# Tuning a minibinder against a bacterial DUF4258 protein

The target was a bacterial protein containing DUF4258, a domain of unknown function.

Target sequence: MRFVFARERDGRVHFRKRHPEVTVREVKEVFEFRMVIQPTYGGAWKGIGHSRARRFLVVIFKWGKTKDSVLILTAYPAKRSHVEVYLRSTGGIR

The site combined a beta strand available for backbone pairing, nearby hydrophobic side chains and several loops. The binder was an 88-residue miniprotein of helices and strands.

Starting binder sequence: DRRRLIRRLRREIRRILRRARRRRRRRGRDSWIFEALREISELLRRNINDPVFVISLSRRGRRAIVYVSFGPPDGPPRPFLRVTADAR

Predicted complex (target, then binder):
């Protein structure tokens, strides 16, 4: 799987500017586990998942040009409401 | 009607999961789930007009589960569609 990260003009990964506590590694890890996705603005997806260490993140992404790639637009720590959506959605259909 | 849509989407999602499983030998064990998630998300975006829905695809274990629900992001999800496929 290939990850392309949106970058600032100076080459830094865009989400790191506002969310330096979130690492590129953690964002990649979200795609290794169960992920809940919702459509969002601009044809993008809002994904909710967690790192290997169980830190919940929101990842805004688009599917990349190739079938095994993804463009990461931004990422940030999940709020309680995102975590609740994740837990309810992954807890199964009653 | 809604029942016909659900039956069609179940059938299409199962086809996507089967195709992705067949490709896994060339691309590694876990990549097939990611490709399936992409295809399923695009299928659902084309066929569901509601502004809020949630898709979940688990790649742990030997089973892939896709379910779609509706409702506000901060409220209880209303189940719409659940598809299970053996990931063997």

In the starting model, the binder's first strand paired with the target backbone at Ile37, while its second helix lay across target Phe31, Ile37, Trp45 and Trp63. A binder loop reached target Arg88. Every structure and binding effect described here was computed rather than measured. Each variant was made from the running best, initially the starting design, and its mutations were carried forward only if the prediction improved.

## 1. Isoleucine in place of Ser56, leucine in place of Arg60

Both mutations lay in the binder's first strand. Ser56 grazed target Arg34, Met35, Val36, Ser89 and Thr90, while Arg60 had no stable partner on the target. The predicted interaction kept the strength of the running best, so neither mutation was retained.

Ile56 only brushed target Arg34 and Met35, and Leu60 remained unengaged. Nearby, binder Phe53 traded target Pro39 and Trp45 for Val36 and Gln38. Hydrophobic side chains generally help when they become buried, and these apparently found little to cover.

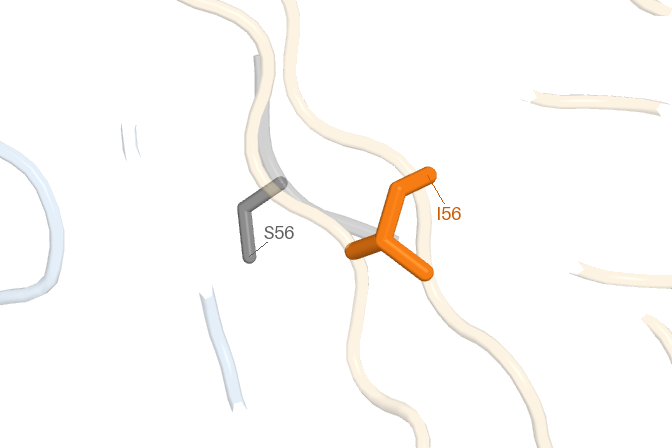
Isoleucine in place of Ser56, with the old binder overlaid on the new pose, the old side chain gray and the new one orange; target residues, blue in close-ups, are too distant to appear here. These views use one predicted model apiece and draw its polar contacts as dashes; the text counts only contacts that most of the models share.

## 2. Serine in place of Arg82

Arg82, in the binder's third strand, made no lasting contact with the target. The model said that serine left the interface intact. The serine made no lasting contact either, suggesting that length and charge mattered little here in the starting design.

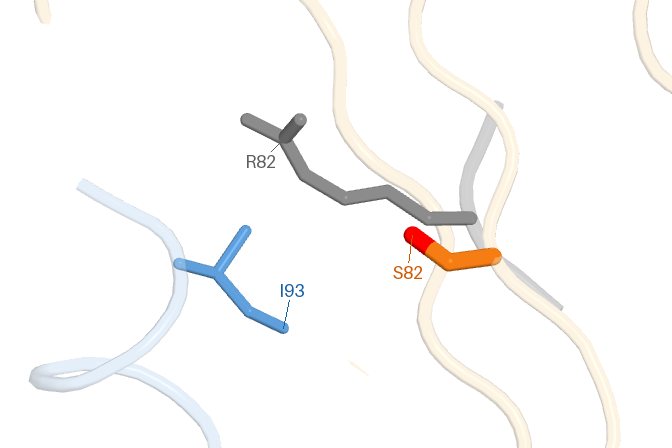
Serine in place of Arg82, shown with target Ile93.

## 3. Valine in place of Glu35, lysine in place of Arg45

In the binder's second helix, Glu35 lightly touched target Lys67. Arg45 rested against target Gly43 and Trp45 and hydrogen-bonded to the backbone of Gly43 and Ala44. The predicted effect of the pair on binding was neutral.

Val35 packed against target Lys67 and Asp68, while Lys45 kept only the contact with target Trp45. Either the arginine's hydrogen bonds contributed little, or the new packing made up for them.

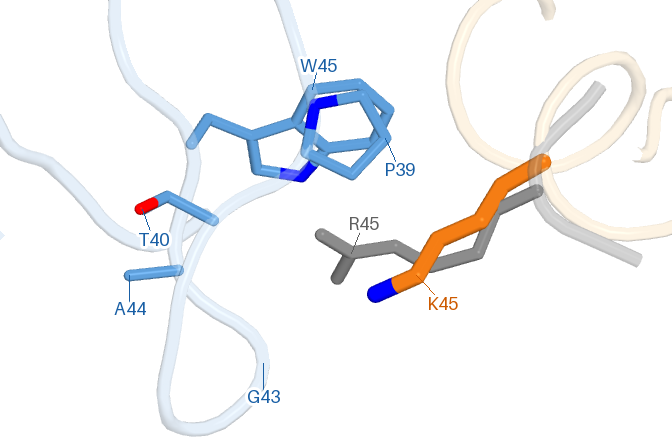
Lysine in place of Arg45, beside target Pro39, Thr40, Gly43, Ala44 and Trp45.

## 4. Glycine in place of Leu37, valine in place of Arg59

Binder Leu37 projected from the second helix onto target Ile37 and Trp63, whereas Arg59, in the first strand, had no regular partner. The modelled interaction lost a great deal of strength against the running best, and the variant was discarded.

The binder could no longer be placed reliably on the target. Glycine removes the side chain and tends to destabilize helices, making it the likelier cause, although the two mutations were not separated.

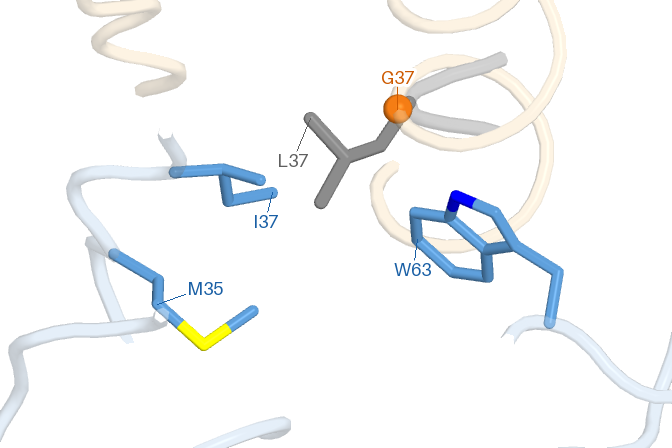
Glycine in place of Leu37, with target Met35, Ile37 and Trp63.

## 5. Phenylalanine in place of Leu37, glutamate in place of Arg59

This variant again changed the leucine lying on target Ile37 and Trp63, together with the unengaged Arg59. According to the model, the interface held its strength.

Phe37 met the same partners as leucine, Glu59 found none, and binder Arg45 added a hydrogen bond to the backbone of target Thr40. Read alongside the glycine variant, this suggested that binder position 37 needed hydrophobic bulk but accepted more than one shape.

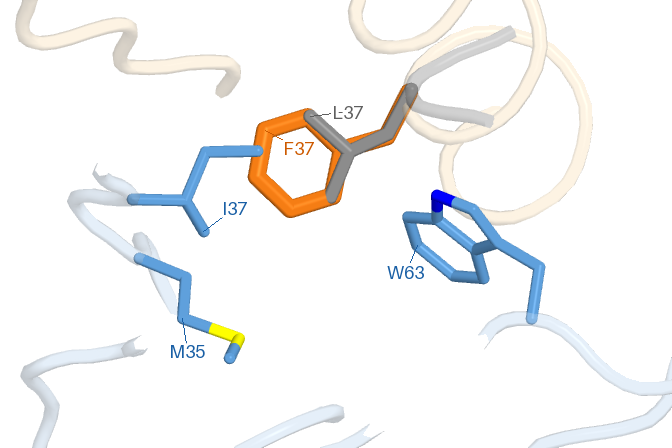
Phenylalanine in place of Leu37, with target Met35, Ile37 and Trp63.

## 6. Valine in place of Ile55

Ile55, in the binder's first strand, formed a backbone hydrogen bond with target Ile37 and packed against target Ile37 and Trp45. The computed effect of valine on binding was neutral.

Val55 lost touch with the tryptophan but preserved the bond and packing with target Ile37. Both side chains branch at the beta carbon and suit strands, which probably explained the tolerance.

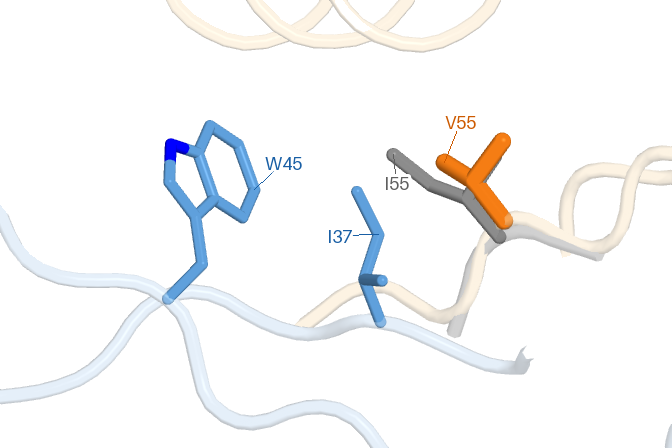
Valine in place of Ile55, beside target Ile37 and Trp45.

## 7. Methionine in place of Pro51

Pro51 sat in a binder loop, just reaching target Pro39. The methionine variant was predicted to bind about as strongly as the running best.

Met51 settled on no target residue despite its greater reach. Binder Arg45 again picked up the backbone of target Thr40, with no evident benefit.

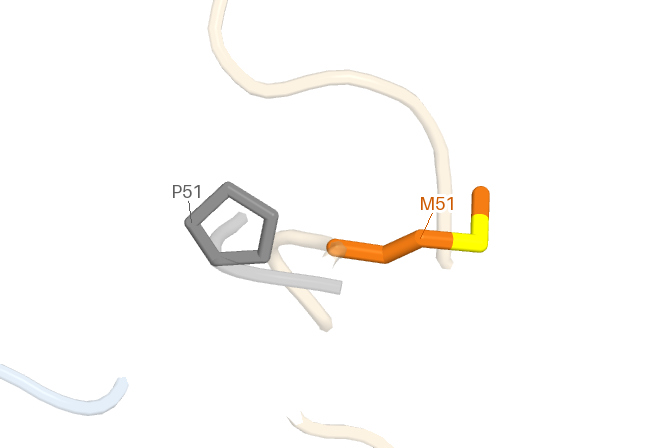
Methionine in place of Pro51, with no target residue near enough to draw.

## 8. Glutamine in place of Pro79

Pro79, in the binder's third strand, had no consistent target contact. The model indicated that glutamine left the interface as strong as before. Replacing proline restores a backbone hydrogen-bond donor, which can help a strand, but Gln79 also remained unengaged with the target.

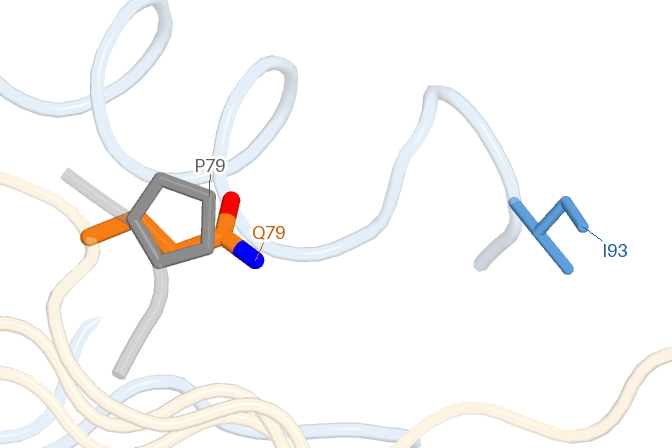
Glutamine in place of Pro79, shown with target Ile93.

## 9. Serine in place of Asp74

Binder Asp74 lay in a loop and skimmed target Arg88. The predicted effect of serine was neutral, leaving the starting design as the running best.

Ser74 skimmed the same arginine, and elsewhere binder Glu35 settled against target Lys67. Neighboring opposite charges can look important, but this loosely associated pair apparently contributed little.

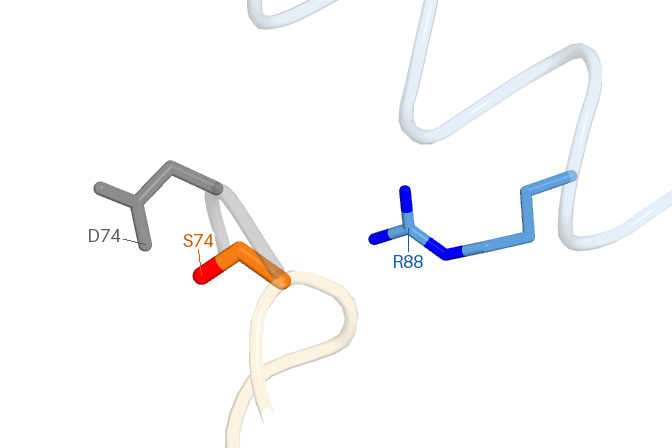
Serine in place of Asp74, near target Arg88.

## 10. Threonine in place of Val54

Val54, in the binder's first strand, rested on target Val36. The predicted interaction gained strength over the running best, and threonine was carried forward.

Thr54 packed against target Gln38 and hydrogen-bonded to it. Binder Arg45 also bonded to the backbone of target Thr40, and binder Ile65 met target Ile93. Threonine resembles valine with a hydroxyl replacing one methyl group, so it probably preserved the strand while offering the glutamine a polar partner.

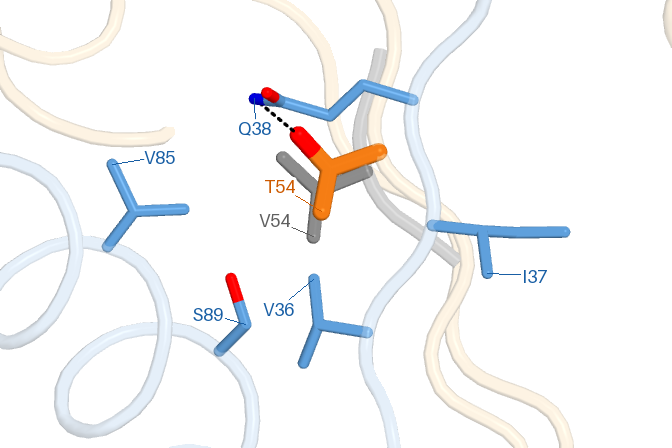
Threonine in place of Val54, among target Val36, Ile37, Gln38, Val85 and Ser89.

## 11. Phenylalanine in place of Tyr67

Tyr67, in the binder's second strand, made glancing contact with target Ser89, Ile93 and Arg94. The model said that phenylalanine left the interface about equally strong, so tyrosine stayed.

Phe67 brushed only target Ser89, and binder Ile65 lost its packing against target Ile93. Neither that packing nor the tyrosine hydroxyl seemed essential.

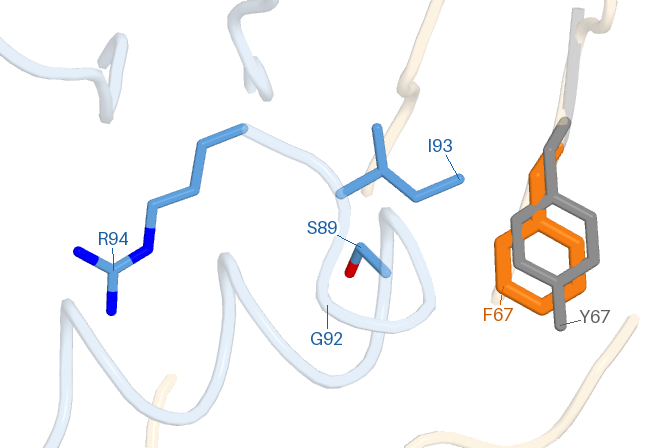
Phenylalanine in place of Tyr67, with target Ser89, Gly92, Ile93 and Arg94.

## 12. Leucine in place of Gly75

Gly75, in a binder loop, hydrogen-bonded through its backbone to target Arg88. The computed effect of leucine on binding was detrimental, and glycine was kept.

Leu75 had no stable target contact, and the binder shifted. Its Phe53 now paired with the backbone of target Ile37, while its Arg45 let go of target Pro39 and Thr40. Glycine allows backbone angles that other residues resist, so leucine may have distorted the loop.

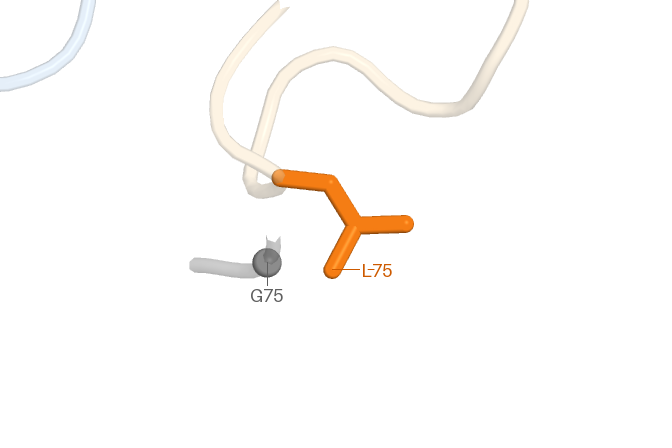
Leucine in place of Gly75, with no target residue close enough to show.

## 13. Valine in place of Arg45

In the running best, Arg45 reached from the second helix to target Pro39, Gly43 and Trp45 and hydrogen-bonded to the target backbone at Thr40, Gly43 and Ala44. The valine variant matched the running best in predicted strength and was not adopted.

Val45 retained only the packing against target Trp45, and binder Ile65 slipped off target Ile93. Together with the earlier lysine variant, this suggested that the arginine's hydrogen bonds were dispensable, perhaps because water could satisfy the same backbone groups.

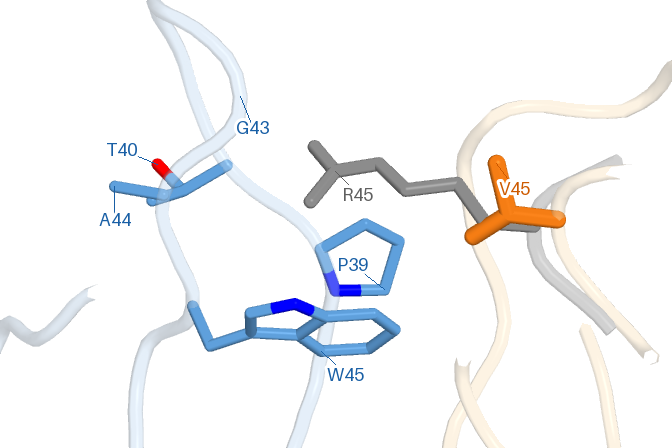
Valine in place of Arg45, beside target Pro39, Thr40, Gly43, Ala44 and Trp45.

## 14. Tryptophan in place of Arg45, glutamate in place of Ser56

Binder Arg45 held the contacts just described, while Ser56, in the first strand, grazed target Met35, Val36, Ser89, Thr90 and Ile93. The model said that the pair greatly weakened the interface, and both mutations were dropped.

Trp45 of the binder packed against target Pro39 and Trp45, and Glu56 formed a salt bridge with target Arg34. However, the binder moved, separating its Thr54 from target Gln38. The bulky ring, the new charge or both may have displaced it. Attractive local contacts can come at the expense of the overall fit.

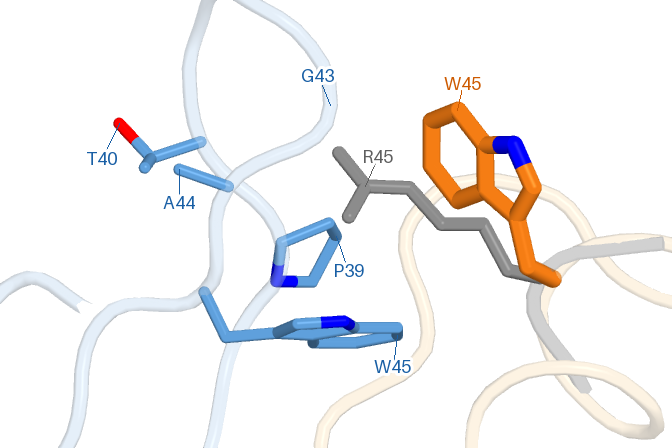
Tryptophan in place of Arg45, beside target Pro39, Thr40, Gly43, Ala44 and Trp45.

## 15. Leucine in place of Phe34

Phe34, in the binder's second helix, lay against target Met1 and Phe31. The predicted effect of leucine on binding was favorable, and it joined Thr54 in the running best.

Leu34 kept the same partners, while binder Ile65 lost its contact with target Ile93, so the contacts did not explain the gain. A smaller, more flexible hydrophobic side chain may simply have fitted more comfortably.

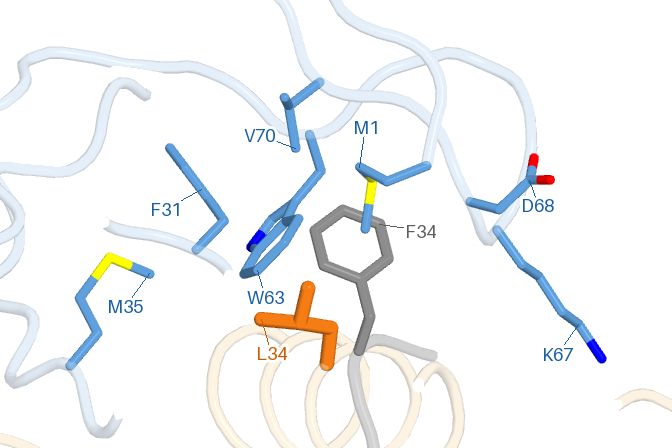
Leucine in place of Phe34, with surrounding target residues including Met1, Phe31, Met35 and Trp63.

## 16. Tryptophan in place of Ser41

Ser41, in the binder's second helix, nestled against target Trp45 and hydrogen-bonded to target Trp63. The modelled interaction fell far below the running best in strength, and serine stayed.

No trustworthy arrangement of the complex emerged. The space beside the target's tryptophans was probably too tight for another large ring, and the serine hydroxyl was lost as well.

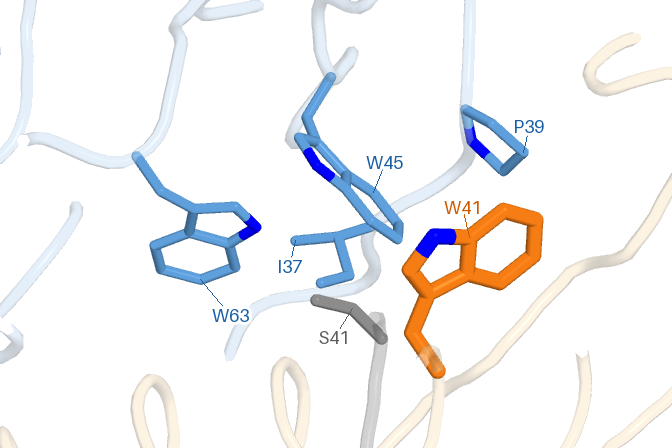
Tryptophan in place of Ser41, with target Ile37, Pro39, Trp45 and Trp63.

## 17. Asparagine in place of Ser41, lysine in place of Tyr67

Binder Ser41 engaged target Trp45 and Trp63, and Tyr67, in the second strand, by now rested on target Ser89. In the model, these mutations severely weakened the interface, and neither was kept.

The binder's position was too uncertain for contacts to be read. Even asparagine may have been too large at position 41, consistent with the tryptophan result, but losing the aromatic ring at position 67 could also have contributed.

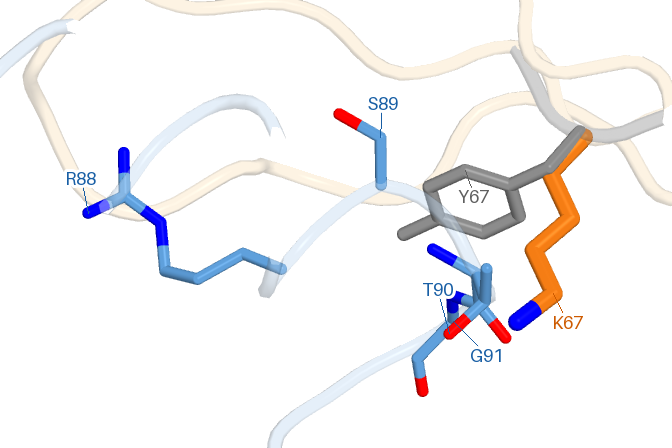
Lysine in place of Tyr67, with the variant overlaid on the earlier design's pose, near target Arg88, Ser89, Thr90 and Gly91.

## 18. Phenylalanine in place of Ile55

Ile55 joined the binder's first strand to the backbone of target Ile37, with its side chain against that residue and target Trp45. The computed effect of phenylalanine was detrimental, so isoleucine remained.

Phe55 bonded to the backbone of target Met35 instead, and binder Thr54 lost its hydrogen bond to target Gln38. Since the smaller valine had been tolerated, the ring was probably too bulky and pushed the strands out of register.

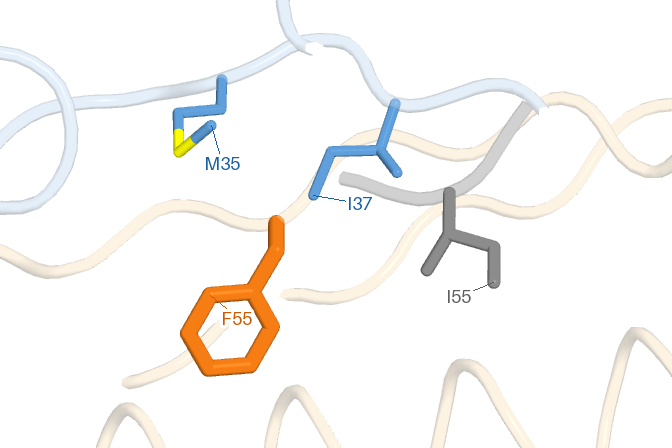
Phenylalanine in place of Ile55, with the old binder overlaid on the new pose, beside target Met35 and Ile37.

## 19. Lysine in place of Arg23, leucine in place of Val52

Arg23, in the binder's first helix, sat near the similarly positive target Lys67. Val52, in a binder loop, had no persistent target contact. The predicted interaction gained strength over the running best, and both mutations were carried forward.

Lys23 still placed a positive charge near target Lys67, and Leu52 remained unengaged. The contacts offered no explanation, and neither mutation could be credited alone.

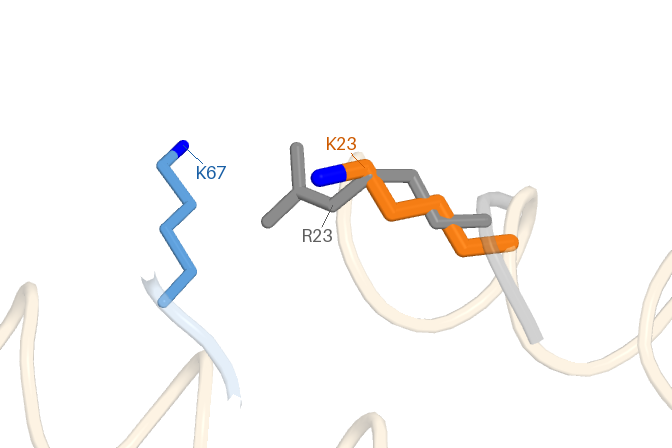
Lysine in place of Arg23, near target Lys67.

## The final design and what the target favored

The best design overall carried Lys23, Leu34, Leu52 and Thr54. It was predicted to bind far better than the start, with a confidently modelled interface.

Final binder sequence: DRRRLIRRLRREIRRILRRARRKRRRRGRDSWILEALREISELLRRNINDPLFTISLSRRGRRAIVYVSFGPPDGPPRPFLRVTADAR

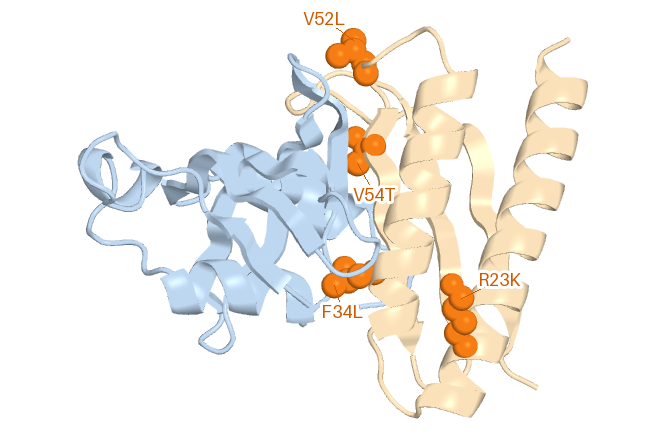
The whole final complex, with the target pale blue, the binder pale orange and the side chains that differ from the start as orange spheres.

The predictions favored a binder whose second helix fitted closely over the target's hydrophobic residues. That meant leucine rather than phenylalanine at position 34, against target Met1 and Phe31, and either residue at 37, against target Ile37 and Trp63. Position 41 appeared to need a small, hydrogen-bonding serine beside the target's tryptophans. Position 45 accepted arginine, lysine or valine, each touching target Trp45.

Along the first strand, the models favored beta-branched residues: threonine at 54 to meet target Gln38, and isoleucine or valine at 55 to pair with target Ile37. They also preferred glycine at binder position 75, near target Arg88, and, for unclear reasons, the combination of binder Lys23 and Leu52.

The predictions argued against bulky side chains at binder positions 41, 55 and 75. Glycine at 37, asparagine at 41, tryptophan at 45, glutamate at 56, valine at 59 and lysine at 67 were suspect too, though each appeared only in a double mutant. Every predicted loss came with an uncertain placement, a shifted binder or altered strand pairing, whereas the predicted gains came from conservative changes that preserved the fit.